# Design review: an antibody Fv against a TfoX/Sxy family protein

The starting design is an antibody Fv that sits mainly on the loops of a TfoX/Sxy family protein from Hyphomicrobiales. Nothing here has been tested at the bench: every structure and every change in binding is a computed prediction.

Target sequence: MIEDPRFTAIADLFVDDSRVSHGTMMASYGLKVGGKIFAMLVGGRLVVKLPKPRVDALVAAGLAERFDPGHGRPMKEWASLIGDEPDWAGLAREAIAFVGASPVGRGLG

Starting design: VH: EVQLQQPGPVLVKPGPSVKISCKASGFTYNFDEIHWVKQSHGKSLEWIGLVFTLNGNTYYNQQFKGKATLTVDTSSSTAYMDLNSLTSEDSAVYYCTRELILTQDDPVWGTGTTVTVSS VL: QIVLTQSPALMAASPGEKVTITCSVSSSVKGADFHWYQQKSETSPKPWIYGTSNLASGVPVRFSGSGSGTSYSLTISSMEAEDAATYYCQQEYKSLRTFGGGTKLEIK

Predicted structure:
């Protein structure tokens, strides 16, 4: 299994956070808080769950695309980061704050 | 809504293989994990492994490597588990479960398939 | 492999009684990776408590979970007849899932 060192660095931010579990899905690397994914590596890009206005801002700045899990319907609250400019660590911290504050229940993208 | 339909009980002889299906009515999402679990009579649950529906990649419990093969056919929304070299120790109820990656829904469990291996 | 040991294997409780079921883990795991399932006779297991203390959908508030590291518990504050079932603990720390042997809870 080939590891991505940039995502390993993101996972390491949370190694001592007892709320955070490291997903073990094949070819994907996900971090969960309260059973909910807030960050994952898909196709070499960090994908983070953020409030819709924040995703909109990142897309408008050319720093992200809305994440599409393969159904042709991009998700409103998931950003797939583009290139080297986005601050992966900062955005992962925004994502855990957003997801970790959500009540137990369904997340809609 | 997602429901995982598995076949009813099967009776098989020792030695050959059996292939168990797990069909999902809402399985058009390609960002899911399908896990398989064995429950022997009078024994606990044992995790067999998973298949990732996006690309067909698998992870296995080491105890089931070589025993079980997990696949998925996304065009038919069906996951499969193939058990080879059957012995009486393979007699159990086998469940599939679907875990959604992008939502916080609880895992969905299949109806279960009882496999009885007898000579 | 991480071994989960549930205690007791079998117990009975009267309606209204407080029930506690325990699960010991052979090495420390994160609470986020620790879960409970309920299984009734001839049905598939149901998610019950996830991440140590979070109730799955539809689980009555009389259920609670607690613990950390190597010691976890499921508690029913006031037993009801519908709570008679087998309860399994499960962990998924660092990719490998293992289950406890189950606790069969009967109504007196």
């Amino acid at each position: 299994m080939i590891e991505d060192p940039r995502f390993t660095a993101i996972a390491d931010l949370f190694v001592d956070d007892s709320r955070v579990s490291h997903g073990t899905m094949m070819a994907s690397y996900g971090l969960k808080v309260g059973g909910k994914i807030f960050a994952m590596l898909v196709g070499g890009r960090l994908v983070v769950k953020l409030p819709k206005p924040r995703v909109d801002a990142l897309v408008a700045a050319g720093l992200a695309e809305r994440f599409d899990p393969g159904h042709g319907r991009p998700m409103k609250e998931w950003a797939s980061l583009i290139g080297d400019e986005p601050d992966w660590a900062g955005l992962a911290r925004e994502a855990i704050a957003f997801v970790g504050a959500s009540p137990v229940g369904r997340g809609l993208g | 809504e997602v429901q995982l339909q598995q076949p009813g009980p099967v009776l098989v002889k020792p030695g050959p293989s059996v292939k168990i299906s797990c069909k999902a009515s809402g399985f058009t999402y390609n960002f899911d994990e399908i896990h398989w679990v064995k429950q022997s009579h009078g024994k606990s649950l044992e995790w067999i492994g998973l298949v990732f529906t996006l690309n067909g990649n698998t992870y296995y419990n080491q105890q089931f490597k070589g025993k079980a093969t997990l696949t998925v056919d996304t065009s038919s929304s069906t996951a499969y588990m193939d058990l080879n070299s059957l012995t009486s120790e393979d007699s159990a109820v086998y469940y599939c479960t679907r875990e959604l990656i992008l939502t916080q829904d609880d895992p969905v469990w299949g109806t279960g398939t009882t496999v009885t291996v007898s000579s | 492999q991480i071994v989960l040991t549930q205690s007791p294997a079998l117990m009975a409780a009267s309606p209204g009684e407080k029930v506690t079921i325990t699960c010991s883990v052979s090495s420390s795991v994160k609470g986020a990776d620790f879960h409970w399932y309920q299984q009734k006779s001839e049905t598939s297991p149901k998610p019950w408590i996830y991440g140590t203390s979070n109730l799955a959908s539809g689980v009555p508030v009389r259920f609670s979970g607690s613990g950390s590291g190597t010691s976890y518990s499921l508690t029913i504050s006031s037993m009801e007849a519908e709570d008679a079932a087998t309860y399994y603990c499960q962990q998924e720390y660092k990719s490998l899932r293992t289950f406890g042997g189950g606790t069969k809870l009967e109504i007196k």

Numbering runs sequentially along each chain. Binder residues are marked VH or VL, and unmarked residues belong to the target.

In CDR-L1, VL Lys30 hydrogen bonds to the backbone of Val15, Asp17 and Val20, VL Ala32 pairs backbones with Ser18, and VL Asp33 bonds to Ser21. VH Phe31 and VH Leu102 cover a hydrophobic patch formed by Met40, Phe67, Pro69, Met75 and Trp78. VH Tyr59 and VL Ser95 meet the loop around Thr24.

## VH p.Ile101Glu + VH p.Asp105Trp

As a result of these CDR-H3 substitutions, predicted affinity falls sharply. VH Ile101 rests against Ile37, while VH Asp105 has no lasting partner. The variant has no reliable pose, so its contacts are unknown. Placing a carboxylate beside a hydrophobic residue may be costly, as may fitting in a bulky indole. The starting design stays.

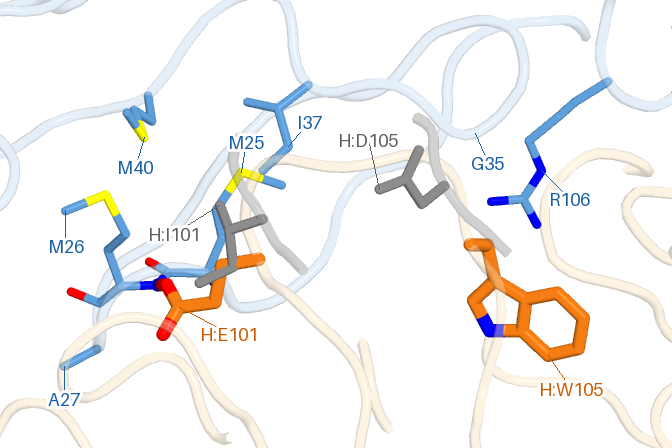
VH p.Ile101Glu + VH p.Asp105Trp near Ile37, Met40 and Arg106, with old side chains gray, new ones orange and target residues blue. In every panel, a dashed line is a polar contact in that particular model; the text goes by what most predictions agree on, which may be fewer bonds.

## VH p.Tyr29Glu + VL p.Ala32Asp

This variant's modelled affinity is far below that of the starting design. VH Tyr29 lies against His71 and bonds to it through the backbone, while VL Ala32 sits against Arg19. An acid near that arginine might seem attractive, but the variant finds no dependable placement. There may be little room where the backbones pair, or the lost ring may matter. Neither substitution is kept.

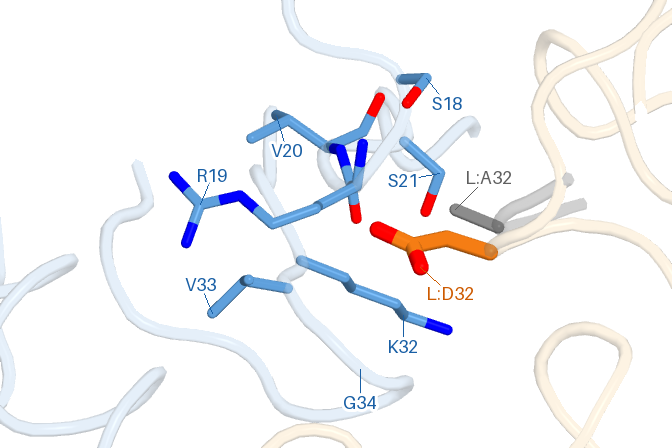
VL p.Ala32Asp near Ser18, Arg19 and Val20, overlaid on the earlier design's pose.

## VL p.Lys30Asn + VL p.Ala32Glu

With these CDR-L1 substitutions, affinity will probably decrease. The amine of VL Lys30 suits the backbone carbonyls of the Val15–Val20 loop, and asparagine is shorter and uncharged. Glutamate adds bulk and charge at VL position 32. No trustworthy pose emerges to separate these explanations, and the starting design remains the best so far.

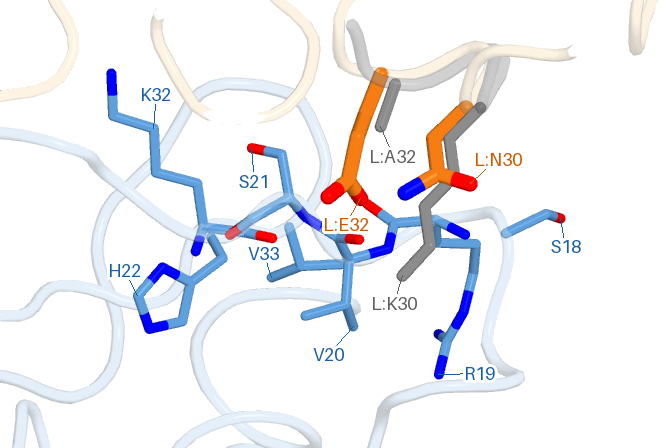
VL p.Lys30Asn + VL p.Ala32Glu near Ser18 through His22, overlaid on the earlier design's pose.

## VL p.Leu55Tyr + VL p.Ser95Tyr

Following these substitutions, predicted binding is enhanced. In CDR-L2, VL Leu55 has no consistent contact, whereas tyrosine reaches Arg106, and an aromatic face is a good partner for arginine. In CDR-L3, VL Tyr95 keeps the serine's contact with Thr24 and adds Met1. CDR-L1 also settles closer, with VL Lys30 now bonding to the Phe14 backbone as well. Either tyrosine could account for the gain, and both carry forward.

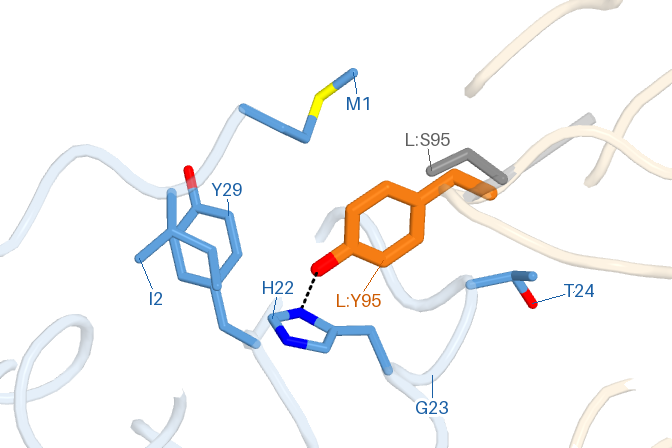
VL p.Ser95Tyr beside Met1, His22, Gly23 and Thr24.

## VH p.Glu33Tyr + VL p.Asp33Thr

As a result of this pair, computed affinity drops far below that of the best design so far. VH Glu33, in CDR-H1, leans on Met25, and VL Asp33 hydrogen bonds to Ser21. Tyrosine could suit a methionine neighbour, while threonine may be unable to reproduce the bond to serine. Without a credible pose, the loss cannot be assigned to either, and both are dropped.

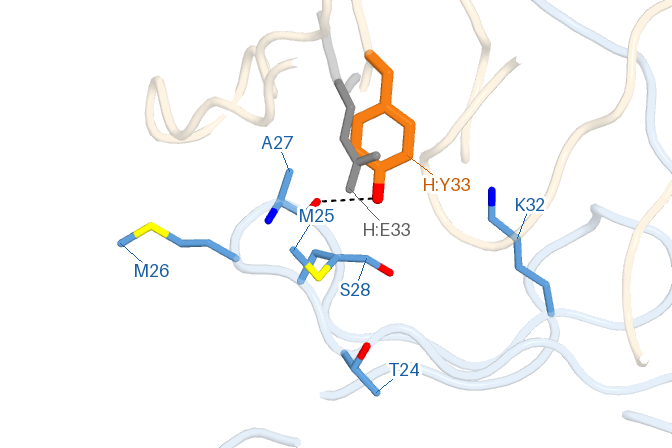
VH p.Glu33Tyr near Thr24, Met25 and Ser28.

## VH p.Asn30Lys + VL p.Lys30Arg + VL p.Tyr95Glu

This variant shows a large fall in predicted affinity. VH Asn30 only grazes Pro69 and His71, but the other two positions are well engaged. Arginine keeps the charge of VL Lys30 in a broader group that may fit the loop backbone poorly. Glutamate removes the VL Tyr95 ring from Met1 and Thr24. These explanations are tentative because the pose is unresolved. None of the substitutions is retained.

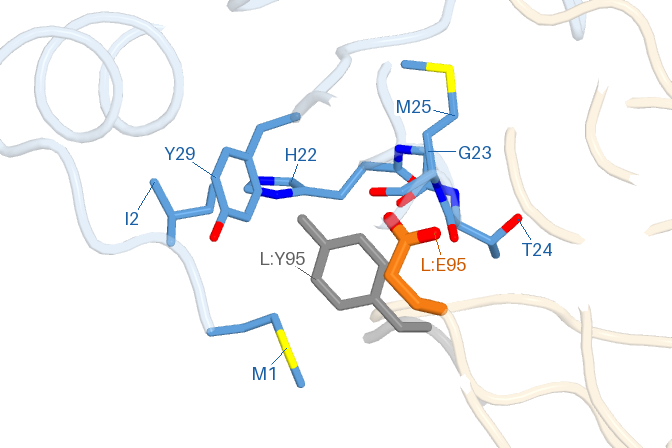
VL p.Tyr95Glu near Met1, His22 and Thr24, overlaid on the earlier design's pose.

## VH p.Phe31Arg + VH p.Glu33Tyr + VL p.Asn54Tyr

With these substitutions, affinity will probably increase substantially. VH Arg31 keeps the phenylalanine's contact with Phe67 and trades Met40 and Pro69 for Val42. VH Tyr33 covers Thr24 as well as Met25. In CDR-L2, VL Tyr54 lies over Val33, Gly34 and Gly100, where asparagine had no stable contact. Glycines leave backbone exposed for a flat ring to rest on.

VH Glu99 also gains a hydrogen bond to Thr24 and a salt bridge to Lys32, although VH Tyr59 leaves Met26. No single substitution can take the credit, but VH Tyr33 is evidently acceptable here, so its earlier setback may reflect its pairing with VL Thr33. All three carry forward.

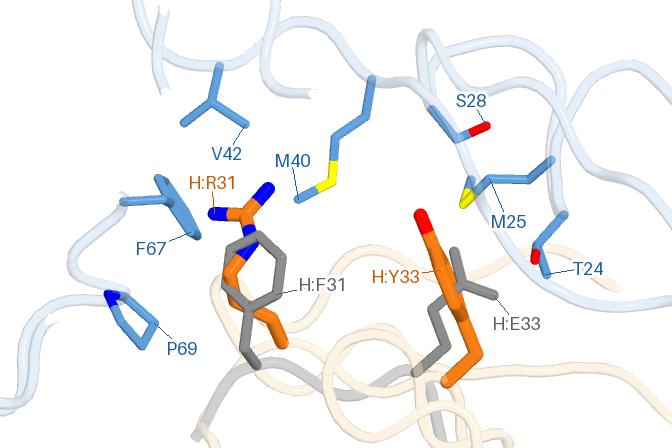
VH p.Phe31Arg + VH p.Glu33Tyr beside Thr24, Met25, Val42 and Phe67.

## VH p.Asn30Pro + VL p.Ala32Ser + VL p.Tyr95Lys

Following these substitutions, modelled binding is greatly reduced. VL Ser32 keeps the backbone pairing with Ser18 and adds hydrogen bonds to the Ser18 and Val20 backbone, though it loses contact with Ser21. VH Pro30, like the asparagine, is marginal to the interface, but it may constrain CDR-H1.

The clearest loss is at VL position 95. In the best design so far, tyrosine spans His22, Thr24, Met25 and Met26, while lysine reaches only Met25. VH Tyr33 also slips off Met25. The added hydrogen bonds apparently do not compensate, and the variant is set aside.

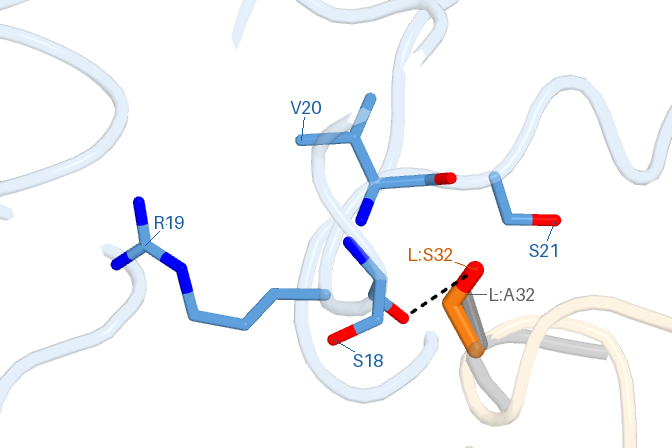
VL p.Ala32Ser beside Ser18, Arg19, Val20 and Ser21.

## VH p.Tyr29Val + VL p.Tyr55Asn

As a result of these substitutions, predicted affinity decreases steeply. VH Tyr29 now rests on Pro69 and Met75, and VL Tyr55 on Arg106. Both replacements are much shorter and would probably leave those surfaces uncovered, although the variant gives no firm pose to confirm this. Both tyrosines stay.

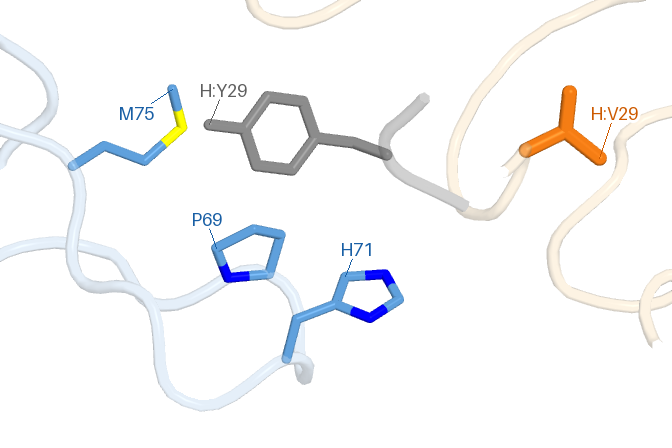
VH p.Tyr29Val near Pro69, His71 and Met75, overlaid on the earlier design's pose.

## VL p.Tyr55Leu + VL p.Tyr95Lys

This variant's computed affinity is lower than that of the best design so far. VL Leu55 lets go of Arg106. VL Lys95 holds Thr24 and Met26 but loses His22 and Met25, and both VH Tyr33 and VH Glu99 disengage from Thr24. A new bond from VL Lys30 to His22 does not appear to make up the difference. The VL Tyr95 ring may help position this loop for VH, and both tyrosines again stay.

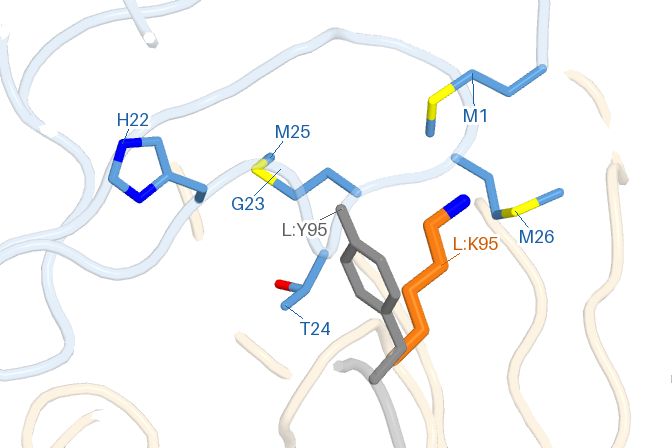
VL p.Tyr95Lys beside His22, Thr24, Met25 and Met26.

## VH p.Leu50Phe + VL p.Tyr50Gln

With this pair, affinity will probably decrease by a wide margin. In CDR-H2, VH Phe50 presses on Thr24 and Met26, where leucine only brushes the loop. However, VH Tyr33 trades Met25 for Ala27, and VH Glu99 loses its packing against Thr24. In the framework, VL Gln50 merely skims Gly34 and Gly35, whereas tyrosine lies firmly on Gly34. Crowding at one site, lost coverage at the other, or both could explain the result. Neither substitution is kept.

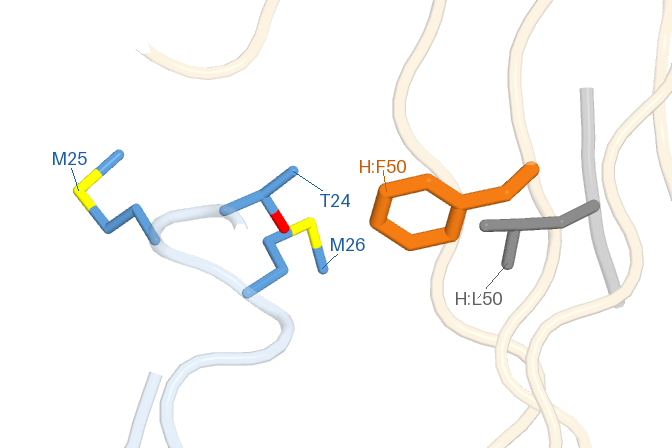
VH p.Leu50Phe beside Thr24, Met25 and Met26.

## VH p.Ile101Gln + VL p.Asp33Glu

Following these substitutions, predicted binding is enhanced. VH Gln101 contacts Met40 in place of Ile37. Unlike the glutamate tried here earlier, it brings no charge to this hydrophobic surface, though the other residues differ too. VL Glu33 stays peripheral, lightly touching Ser21 and His22.

Elsewhere, VH Tyr33 gains a hydrogen bond to Ser28, and VH Leu50 and VH Asn57 close onto Met25. The VL framework loses backbone bonds to Arg106 and Gly107. The benefit may come from a better overall seating, since the direct contacts explain little. Both substitutions carry forward.

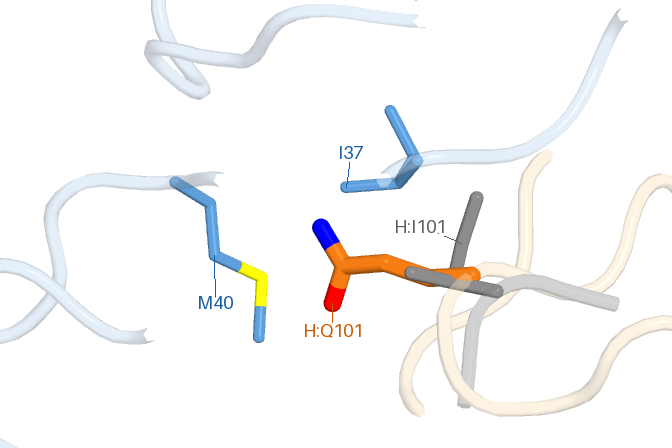
VH p.Ile101Gln beside Ile37 and Met40.

## VL p.Ala32Thr + VL p.Tyr54Ser

As a result of these substitutions, modelled affinity falls heavily, and no convincing pose remains. VL Ala32 nestles against Arg19, Val20 and Ser21, where a branched threonine may disturb the backbone pairing with Ser18. Serine is probably too small to cover Val33 and Gly34 as VL Tyr54 does. The best design so far is unchanged.

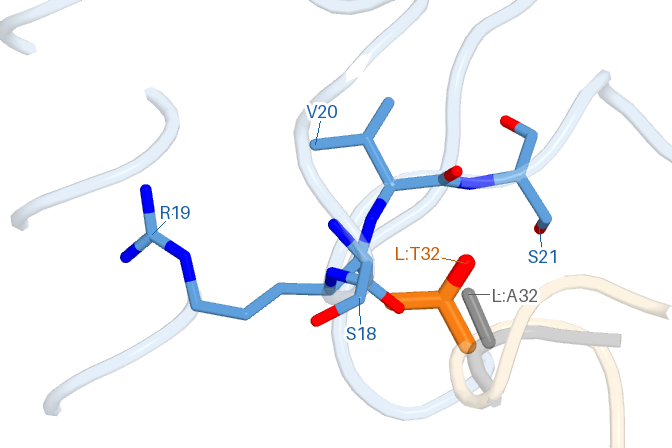
VL p.Ala32Thr near Ser18 through Ser21, overlaid on the earlier design's pose.

## VH p.Arg31Phe + VH p.Tyr33Glu + VL p.Tyr55Leu

This variant, which restores three starting residues, has much lower predicted affinity than the best design so far. The pose shifts. VH Phe31 contacts Met40 and Phe67, where arginine covers Phe67 and Pro69. VH Glu33 only grazes Met25, giving up the tyrosine's contacts with Thr24 and Ser28, and VH Glu99 loses Thr24 too. VL Leu55 hardly reaches Arg106, which tyrosine both lies against and hydrogen bonds to. The result supports the replaced residues as a group, and they stay.

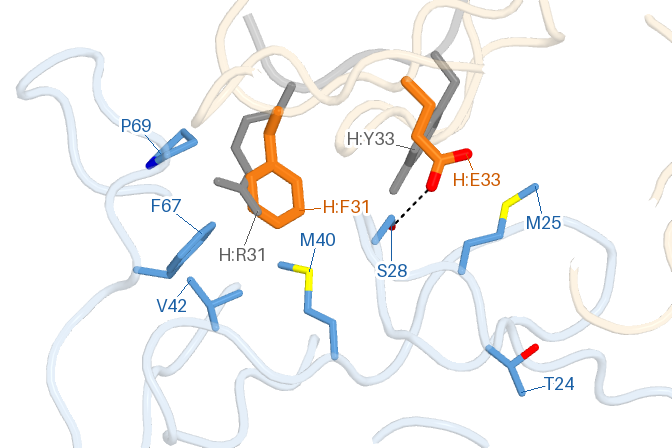
VH p.Arg31Phe + VH p.Tyr33Glu beside Thr24, Met25, Ser28, Met40 and Phe67.

## VH p.Pro107Gln + VL p.Tyr55Phe + VL p.Tyr95Phe

With these substitutions, affinity will probably decrease markedly. Both rings survive, but phenylalanine lacks the hydroxyl that VL Tyr55 can offer Arg106. VL Tyr95 bonds to His22 through backbone, so the role of its hydroxyl is less clear. VH Pro107 scarcely meets Lys36, yet it may shape CDR-H3. The variant has no reliable pose, so the loss cannot be pinned on the hydroxyls. It is not carried forward.

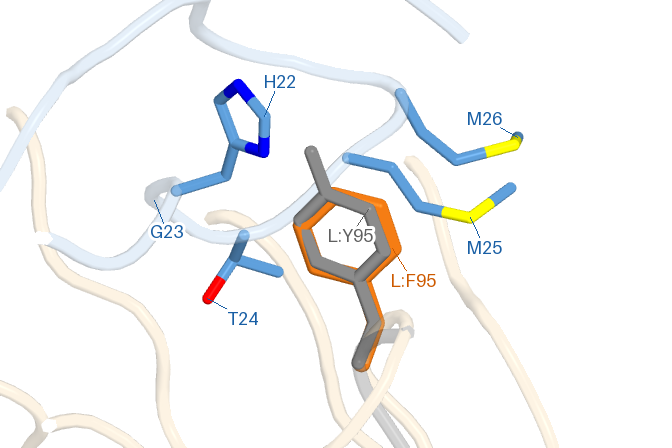
VL p.Tyr95Phe near His22 through Met26.

## The final design

The best design overall carries VH p.Phe31Arg + p.Glu33Tyr + p.Ile101Gln and VL p.Asp33Glu + p.Asn54Tyr + p.Leu55Tyr + p.Ser95Tyr. It is predicted to bind far better than the starting design, and its interface is modelled with confidence.

Final design: VH: EVQLQQPGPVLVKPGPSVKISCKASGFTYNRDYIHWVKQSHGKSLEWIGLVFTLNGNTYYNQQFKGKATLTVDTSSSTAYMDLNSLTSEDSAVYYCTRELQLTQDDPVWGTGTTVTVSS VL: QIVLTQSPALMAASPGEKVTITCSVSSSVKGAEFHWYQQKSETSPKPWIYGTSYYASGVPVRFSGSGSGTSYSLTISSMEAEDAATYYCQQEYKYLRTFGGGTKLEIK

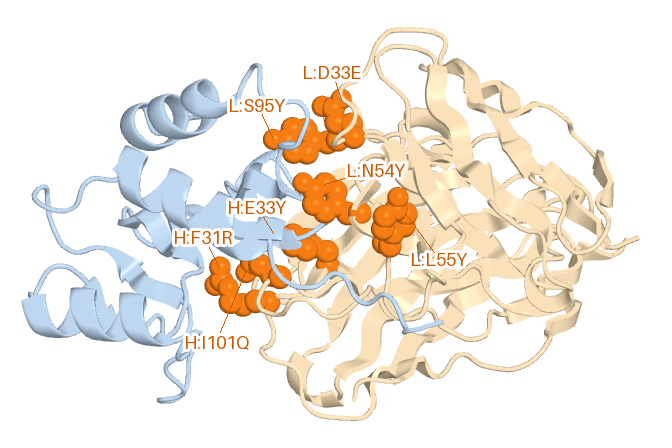
The final complex, with the target pale blue, the binder pale orange and side chains that differ from the start as orange spheres.

## What the predictions favor against this target

The predictions favor tyrosines spread over exposed loops. VL Tyr95 and VH Tyr33 share the stretch from His22 to Ser28, VL Tyr50 and VL Tyr54 cover the region around Gly34, and VL Tyr55 meets Arg106. On the hydrophobic patch, VH Tyr29 and VH Leu102 provide nonpolar packing, alongside the long side chains of VH Arg31 and VH Gln101.

Charge is favored where it has a defined partner: VL Lys30 with the backbone from Phe14 to Val20, VH Glu99 with Lys32, and VH Asp106 with Lys36. VL position 32 appears to suit a small alanine that lets the backbones pair.

The changes to avoid are replacing the interface tyrosines, altering VL Lys30, enlarging VL Ala32 and, more tentatively, adding bulk at VH position 50 or an acid at VH position 101. Every variant combines substitutions, so these preferences are inferences from groups and remain unproven for any single residue.